Engineer: How does an antibody grip a helix that exposes greasy aromatic rings right beside polar side chains and backbone? That is the problem on this Streptomyces peptidoglycan binding-like domain-containing protein.

The target is: MLTGGTLVAALVLAGAPALATPQHSAAQPVRAVTHGSVDVCNFTKSRPTLKLGSSGSAVRQAQCYLNHSLTGRDLAVDGQFGPVTQQATLRFQQCAGIGVDGVVAAQTWSFLVFWGNSTAFVC

The starting Fv is: VH: EVQLQQSGPELEKPGASVKISCMASGYTSIISLTNWVKQSNGKSLEWIGNILPHNGITRYNQKFKDKATLTVDKSSSTAYMQLKSLTSEDSAVYYCAREEYSDSPPYGMEYWGQGTSVTVSS VL: DIVMTQSPATLSVTPGDRVSLSCRASQSIGSKLHWYQQKSHESPRLLIKYASESGIPSRFSGSGSGSDFTLSINSVEPEDVGVYYCQNAYGVPVTFGSGTKLEIK

The predicted pose of the binder on its target:
Amino acid sequence: MLTGGTLVAALVLAGAPALATPQHSAAQPVRAVTHGSVDVCNFTKSRPTLKLGSSGSAVRQAQCYLNHSLTGRDLAVDGQFGPVTQQATLRFQQCAGIGVDGVVAAQTWSFLVFWGNSTAFVC
Amino acid sequence: EVQLQQSGPELEKPGASVKISCMASGYTSIISLTNWVKQSNGKSLEWIGNILPHNGITRYNQKFKDKATLTVDKSSSTAYMQLKSLTSEDSAVYYCAREEYSDSPPYGMEYWGQGTSVTVSS
Amino acid sequence: DIVMTQSPATLSVTPGDRVSLSCRASQSIGSKLHWYQQKSHESPRLLIKYASESGIPSRFSGSGSGSDFTLSINSVEPEDVGVYYCQNAYGVPVTFGSGTKLEIK
């Protein structure tokens, strides 16, 4: 008895490029929380636009990142975006080589997250 | 994922200059930082400085500011380090090493080139 | 400059041992310390980001804060042979320890 033993299971799988194999996503084990923080700043994950006169937890978050990114005197992490916070933002933007406007919008947030959690100070 | 390919070994005389390249390929982030590291005697590691690939802004270890010049060519995704006025103390393996922005802070030198051996003969 | 002091210089172990590698910074650096592994004839590899994050593989872990840090290997495997470096990630210049060589007896 000849079985036409060509299994056509491959034909049932038509639709995925053969080379779309996942990089064996080294399935990160479900992250056991270690005793250290993943992000150095943990006031909020919110990323609203901040400028002179802004207040709240997102301002605290930006102030925390600025302190981790810049040498010199730390900001009070008081949640008030005043002139001192604006000057630190301007200095950060200049040293990071991005738009210098003293406003924390999407680009500045990404750079703050990077430098706040990176190696040495940006300047 | 980023891969870094460095230029090949250099054999030079005292007083010469060399320029080492570090070409990035694969998936890269606009927000990144290319570091240069010297490894002497197969063990001792020293940070030379870093450069932001997107705009060429540099920071130097003061020890190396008169020895090394860091540059980038954005069109070729290549960073360069030039070492001038070579002496036998510059004989080492030199690495480029890159930090990349991702959704998973914190960040460190996650991507390394294969190293470039520089030998300065007396 | 922040001086990173590692001990011991060489650690000879048997597979399956639990080992600890020490790194001390000359001033407080908070948790801003990285660990690297370098196997023979290879580039360094980032192993632990910030002192207490788990490594890959999970048998590697970091601990400590301030100025005293430890890299732990829960059960040493033969492929763990190499040199381990700590790195100051707090300030410029970036500095490294002198390394701990891990070898199998």

Analyst: It must cover the rings without stranding polar groups. All structures and binding effects here are computed, not measured. H: and L: mark heavy- and light-chain residues, numbered sequentially along each chain; unprefixed residues are the target's.

Engineer: The start is our working design. What does L:H34Y do? That CDR-L1 histidine only grazes T119.

Analyst: Predicted binding is about the same, so the histidine stays. Tyrosine rests against T119 and the pose shifts, but the added contact apparently buys nothing.

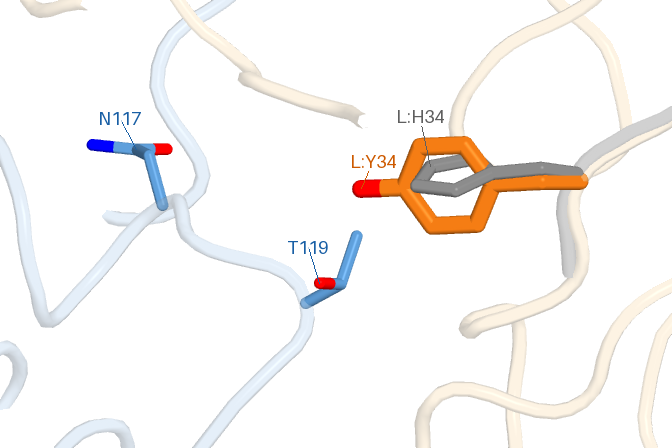
L:H34Y near target N117 and T119, with the old side chain gray, the new one orange and target residues blue. Throughout, dashed lines are the polar contacts of just the one model drawn; only those that persist from model to model count as bonds in the text.

Engineer: And H:I57V/H:P105F/H:P106H? The CDR-H2 isoleucine brushes Q94, C95 and G97. In CDR-H3, H:P105 lies against D39 and N117, and H:P106 against V38.

Analyst: The calculation disfavors this trial. In a different pose, valine has no lasting contact and both new rings merely skim the loop around G36 and S37. The prolines may hold CDR-H3 in shape, though no mutation is isolated.

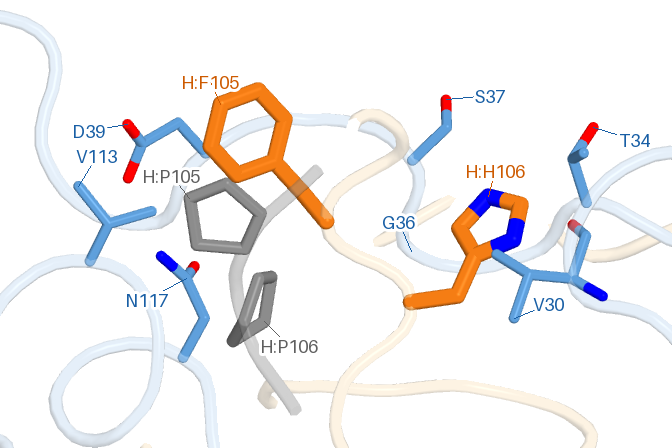
H:P105F/H:P106H with target G36, S37, D39 and N117.

Engineer: What about H:P106L alone, at that V38 contact?

Analyst: It is predicted to weaken binding. Leucine reaches both V38 and V40 as the pose shifts, so lost packing is no explanation. Proline's backbone restraint may matter more than reach.

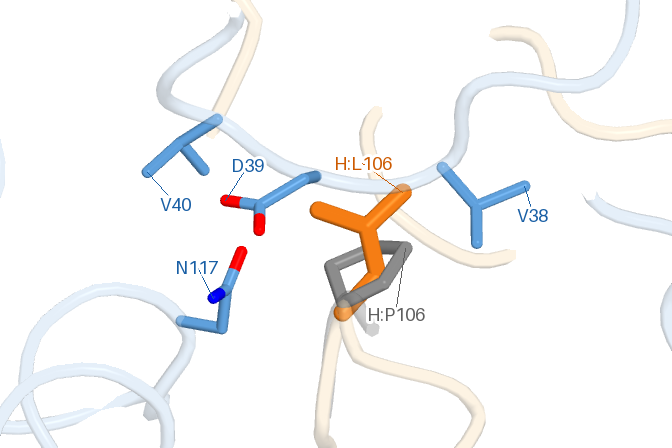
H:P106L with target V38 and V40.

Engineer: Take H:Y101N/H:Y107E. Both CDR-H3 tyrosines touch F114. H:Y101 also meets V113, while H:Y107 packs against N117 and pairs with its backbone.

Analyst: Predicted binding is far weaker, and no reliable pose emerges. Two smaller polar side chains probably cover this hydrophobic patch poorly.

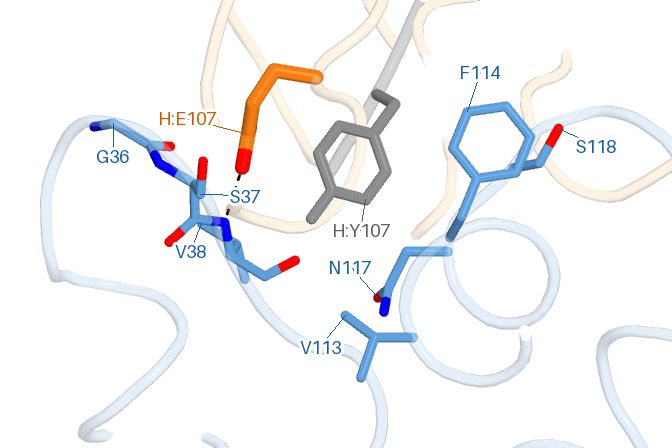
H:Y107E with target V113, F114 and N117.

Engineer: How about H:S32F/H:L33R in CDR-H1? The serine grazes F114, and the leucine sits on F114 and W115.

Analyst: This pair is expected to hurt badly. The model cannot place the antibody with confidence. Added bulk or a charge on the greasy patch could be responsible.

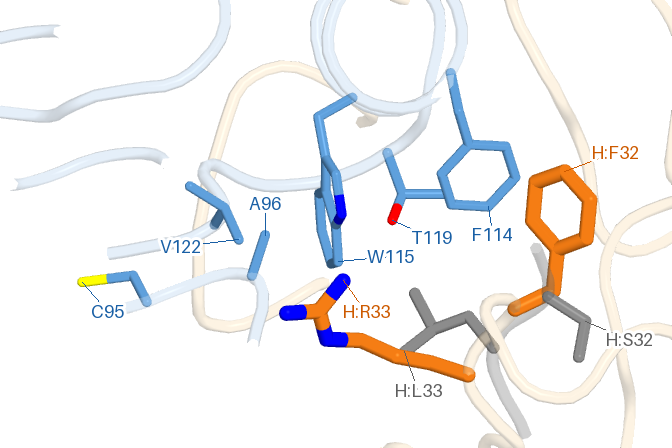
H:S32F/H:L33R with target F114 and W115.

Engineer: Consider H:P106L/L:K32R/L:S52Y. The proline touches V38, the CDR-L1 lysine hydrogen-bonds to H68, and the CDR-L2 serine brushes H35.

Analyst: The combination is disfavored by the calculation. Leucine keeps V38, arginine bonds to the N117 and S118 backbone, and tyrosine covers H35, G36 and V38. But the shifted pose costs heavy-chain contacts with F111, V113 and S118. H:P106L is unfavorable alone, so the other mutations remain unjudged.

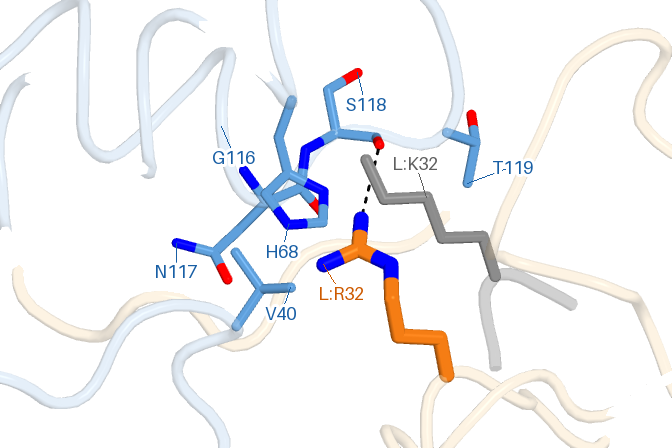
L:K32R with target H68, N117 and S118.

Engineer: What if H:L33W alone replaces the leucine on F114 and W115?

Analyst: The calculation strongly disfavors it and finds no dependable pose. Tryptophan is hydrophobic too, so the likely trouble is fit: this spot seems to want a compact side chain.

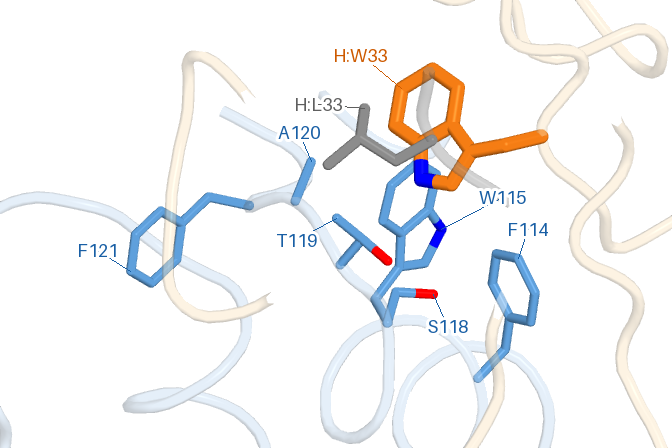
H:L33W with target F114 and W115.

Engineer: Now L:Y50F/L:G55D/L:A89T. In CDR-L2, the tyrosine touches V40 and N117 and bonds to the N117 and S118 backbone, while the glycine has no stable partner. The CDR-L3 alanine touches T119.

Analyst: Predicted binding is stronger, and this becomes the working design. The pose shifts, phenylalanine settles on T119, aspartate grazes R31, and L:K32 loses its H68 bond. Threonine keeps the T119 contact and adds a hydrogen bond to its backbone. That plausibly helps, but the mutations share the credit.

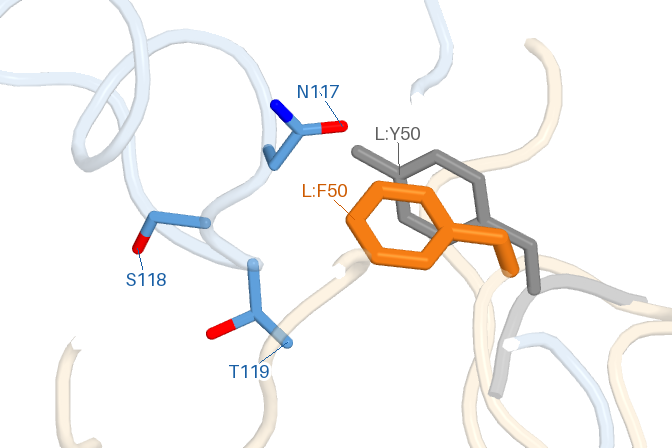
L:Y50F with target N117, S118 and T119.

Engineer: What of H:I30T/L:K32R? The CDR-H1 isoleucine makes no consistent contact, and the lysine now rests on F121.

Analyst: They are expected to help, and both carry forward. Threonine also stays off the target. With a shift in pose, arginine keeps F121 and bonds to the H68 and T119 backbone. Its branched guanidinium suits such bridging, making it the likelier contributor, though it is not tested alone.

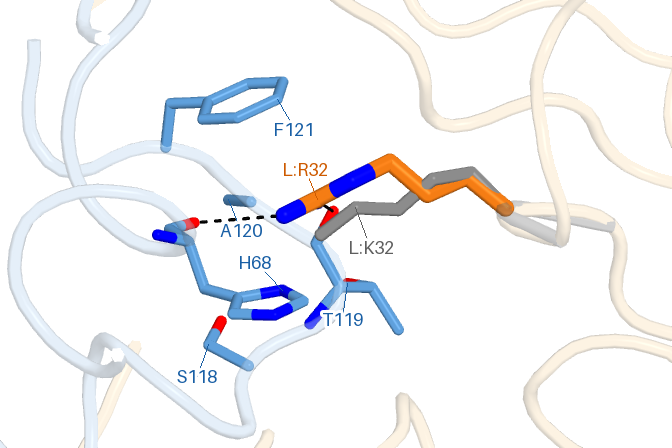
L:K32R with target H68, T119 and F121.

Engineer: And L:E53H? This CDR-L2 glutamate hardly reaches V38.

Analyst: It is predicted to strengthen binding and joins the working design. Histidine lies along T34, H35, G36 and V38, hydrogen-bonding to T34 and the G36 backbone. The pose adjusts: L:S52 bonds to the A32 backbone, H:D103 bonds to S37, and H:L52 reaches A96. A ring that both packs and hydrogen-bonds seems to suit this loop.

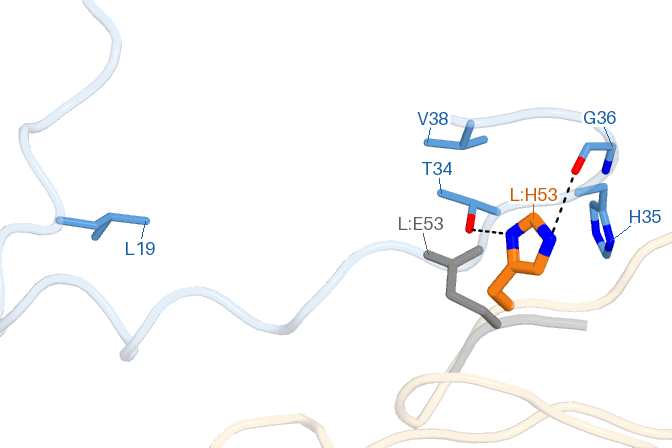
L:E53H with target T34, H35, G36 and V38.

Engineer: What happens with L:T89L, where threonine touches T119 and bonds to its backbone?

Analyst: Predicted binding is much weaker. Leucine still touches T119 but loses the bond, while H:L33 comes off F114 and H:L52 off A96. The original alanine lacks that bond too, so bulk probably adds to the penalty.

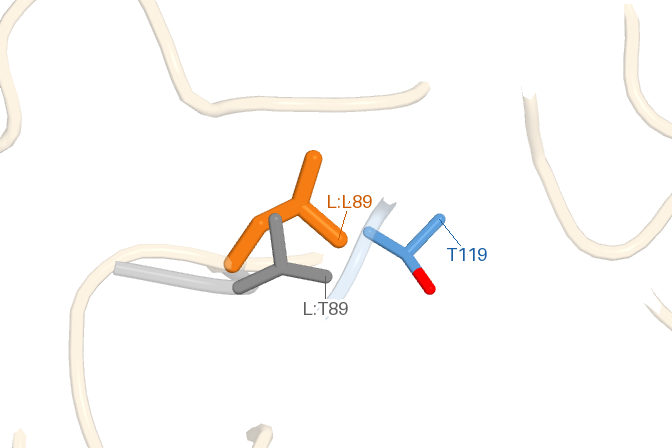
L:T89L with target T119.

Engineer: Next, H:Y107H/L:S54T. The tyrosine touches F114, N117 and S118. The CDR-L2 serine pairs with the T34 and G36 backbone and bonds to H35.

Analyst: The pair is expected to hurt. Histidine retains tyrosine's contacts, but threonine only skims H35 and G36, and its neighbors L:S52 and L:H53 lose contacts with A32 and T34. The extra methyl may disrupt the loop pairing, although histidine could contribute.

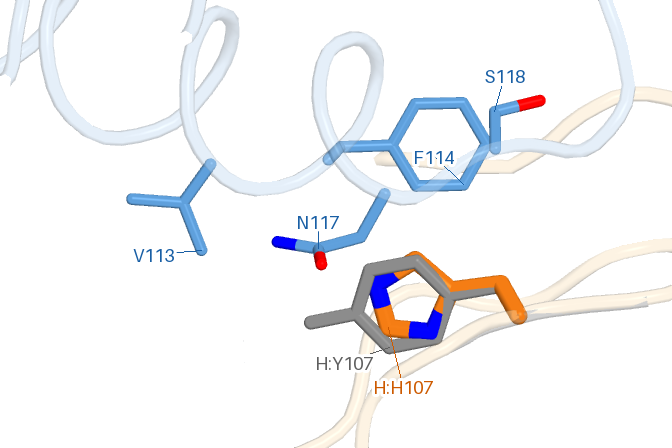
H:Y107H with target F114, N117 and S118.

Engineer: How does H:S32V fare, replacing the serine that grazes F114?

Analyst: The calculation is essentially indifferent, and serine stays. Valine makes no lasting contact, and H:L52 slips off A96. This position seems to contribute little directly.

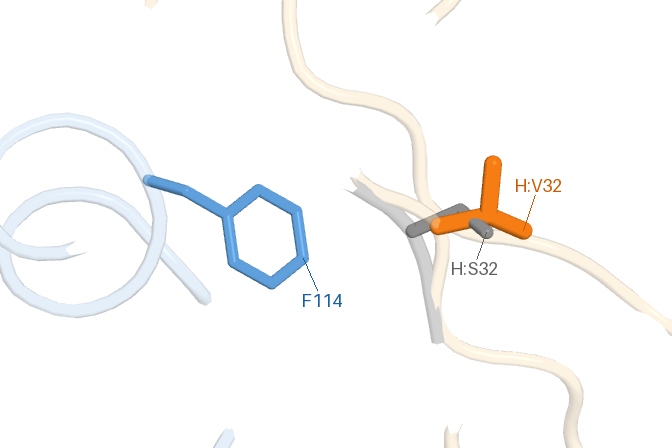
H:S32V with target F114.

Engineer: And H:N55H/H:Y101V/H:Y107Q? The CDR-H2 asparagine bonds to the G97 backbone, and the tyrosines still cover V113, F114, N117 and S118.

Analyst: They are predicted to weaken binding. Histidine keeps the G97 bond and valine keeps V113 and F114, but glutamine moves to S37, abandoning F114 and the N117 pairing. The pose shifts and contacts with A96 go. Despite gains elsewhere, losing aromatic cover is a plausible cause.

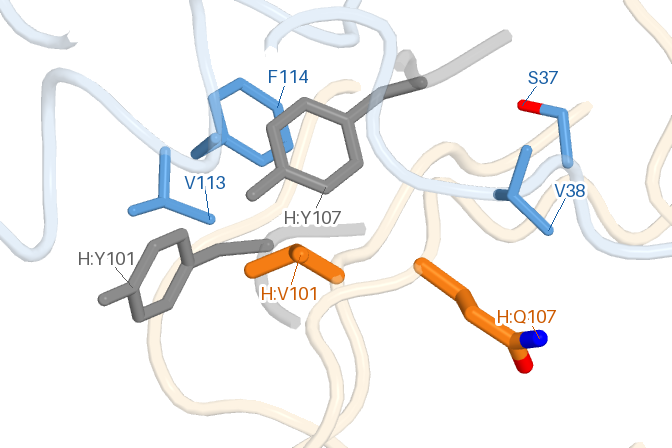
H:Y101V/H:Y107Q with target S37, V113 and F114.

Engineer: What about H:Y101T/H:P106Y, where tyrosine meets V113 and F114, and proline meets V38?

Analyst: The calculation disfavors them. Threonine just brushes F114, and the new tyrosine just brushes S37. In the shifted pose H:Y107 gains D39 and V113, but CDR-H2 loses A96 and G97. A reshaped CDR-H3 may be displacing its neighbor.

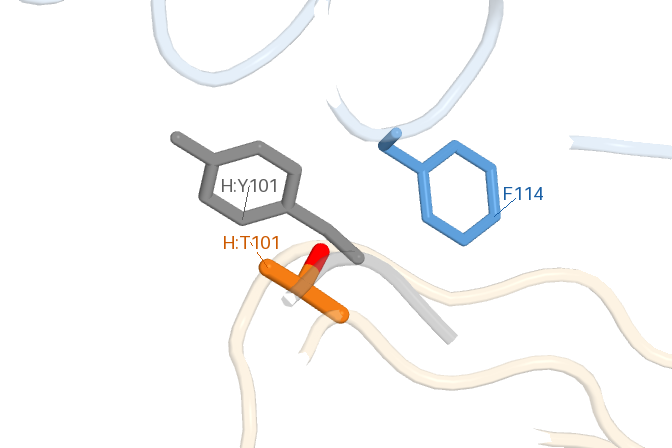
H:Y101T with target F114.

Engineer: And H:N55Y, at the asparagine bonded to the G97 backbone?

Analyst: Predicted binding barely changes, so asparagine stays. Tyrosine packs against G97 and I98 but gives up the bond, and H:H54 loses A96 and F111. Gains and losses appear to cancel.

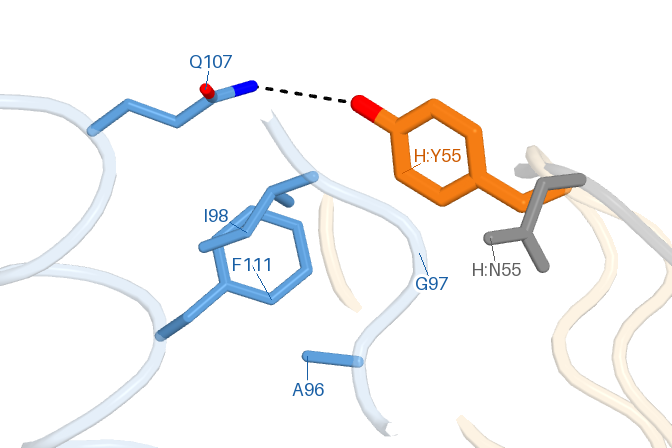
H:N55Y with target A96, G97, I98 and F111.

Engineer: Which design comes out best overall?

Analyst: The one carrying H:I30T/L:K32R/L:Y50F/L:E53H/L:G55D/L:A89T. Its predicted binding is far stronger than the start's, with a confidently modelled interface.

Its sequence is: VH: EVQLQQSGPELEKPGASVKISCMASGYTSTISLTNWVKQSNGKSLEWIGNILPHNGITRYNQKFKDKATLTVDKSSSTAYMQLKSLTSEDSAVYYCAREEYSDSPPYGMEYWGQGTSVTVSS VL: DIVMTQSPATLSVTPGDRVSLSCRASQSIGSRLHWYQQKSHESPRLLIKFASHSDIPSRFSGSGSGSDFTLSINSVEPEDVGVYYCQNTYGVPVTFGSGTKLEIK

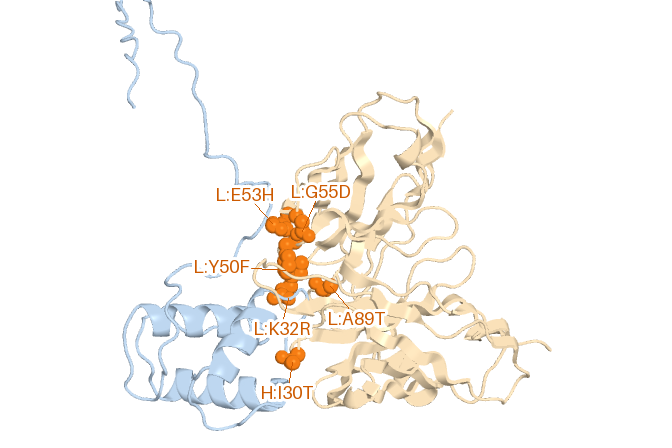
The final complex, target pale blue and binder pale orange, with side chains that differ from the start as orange spheres.

Engineer: So what does this target want?

Analyst: The predictions favor hydrophobic cover for the helix face from F111 to W115: H:I31, a compact leucine at H:33, and tyrosines at H:101 and H:107, with prolines at H:105 and H:106 against V38. Around T119 they favor hydrogen bonds to the backbone, from H:E99, L:R32 and a small hydroxyl side chain at L:89. Along T34 to V38 they favor histidine at L:53 beside serine at L:54. They disfavor bulk at H:33 or L:89, replacing H:P106, and combinations that remove the CDR-H3 tyrosines. Extra packing alone is not expected to help when it costs existing contacts.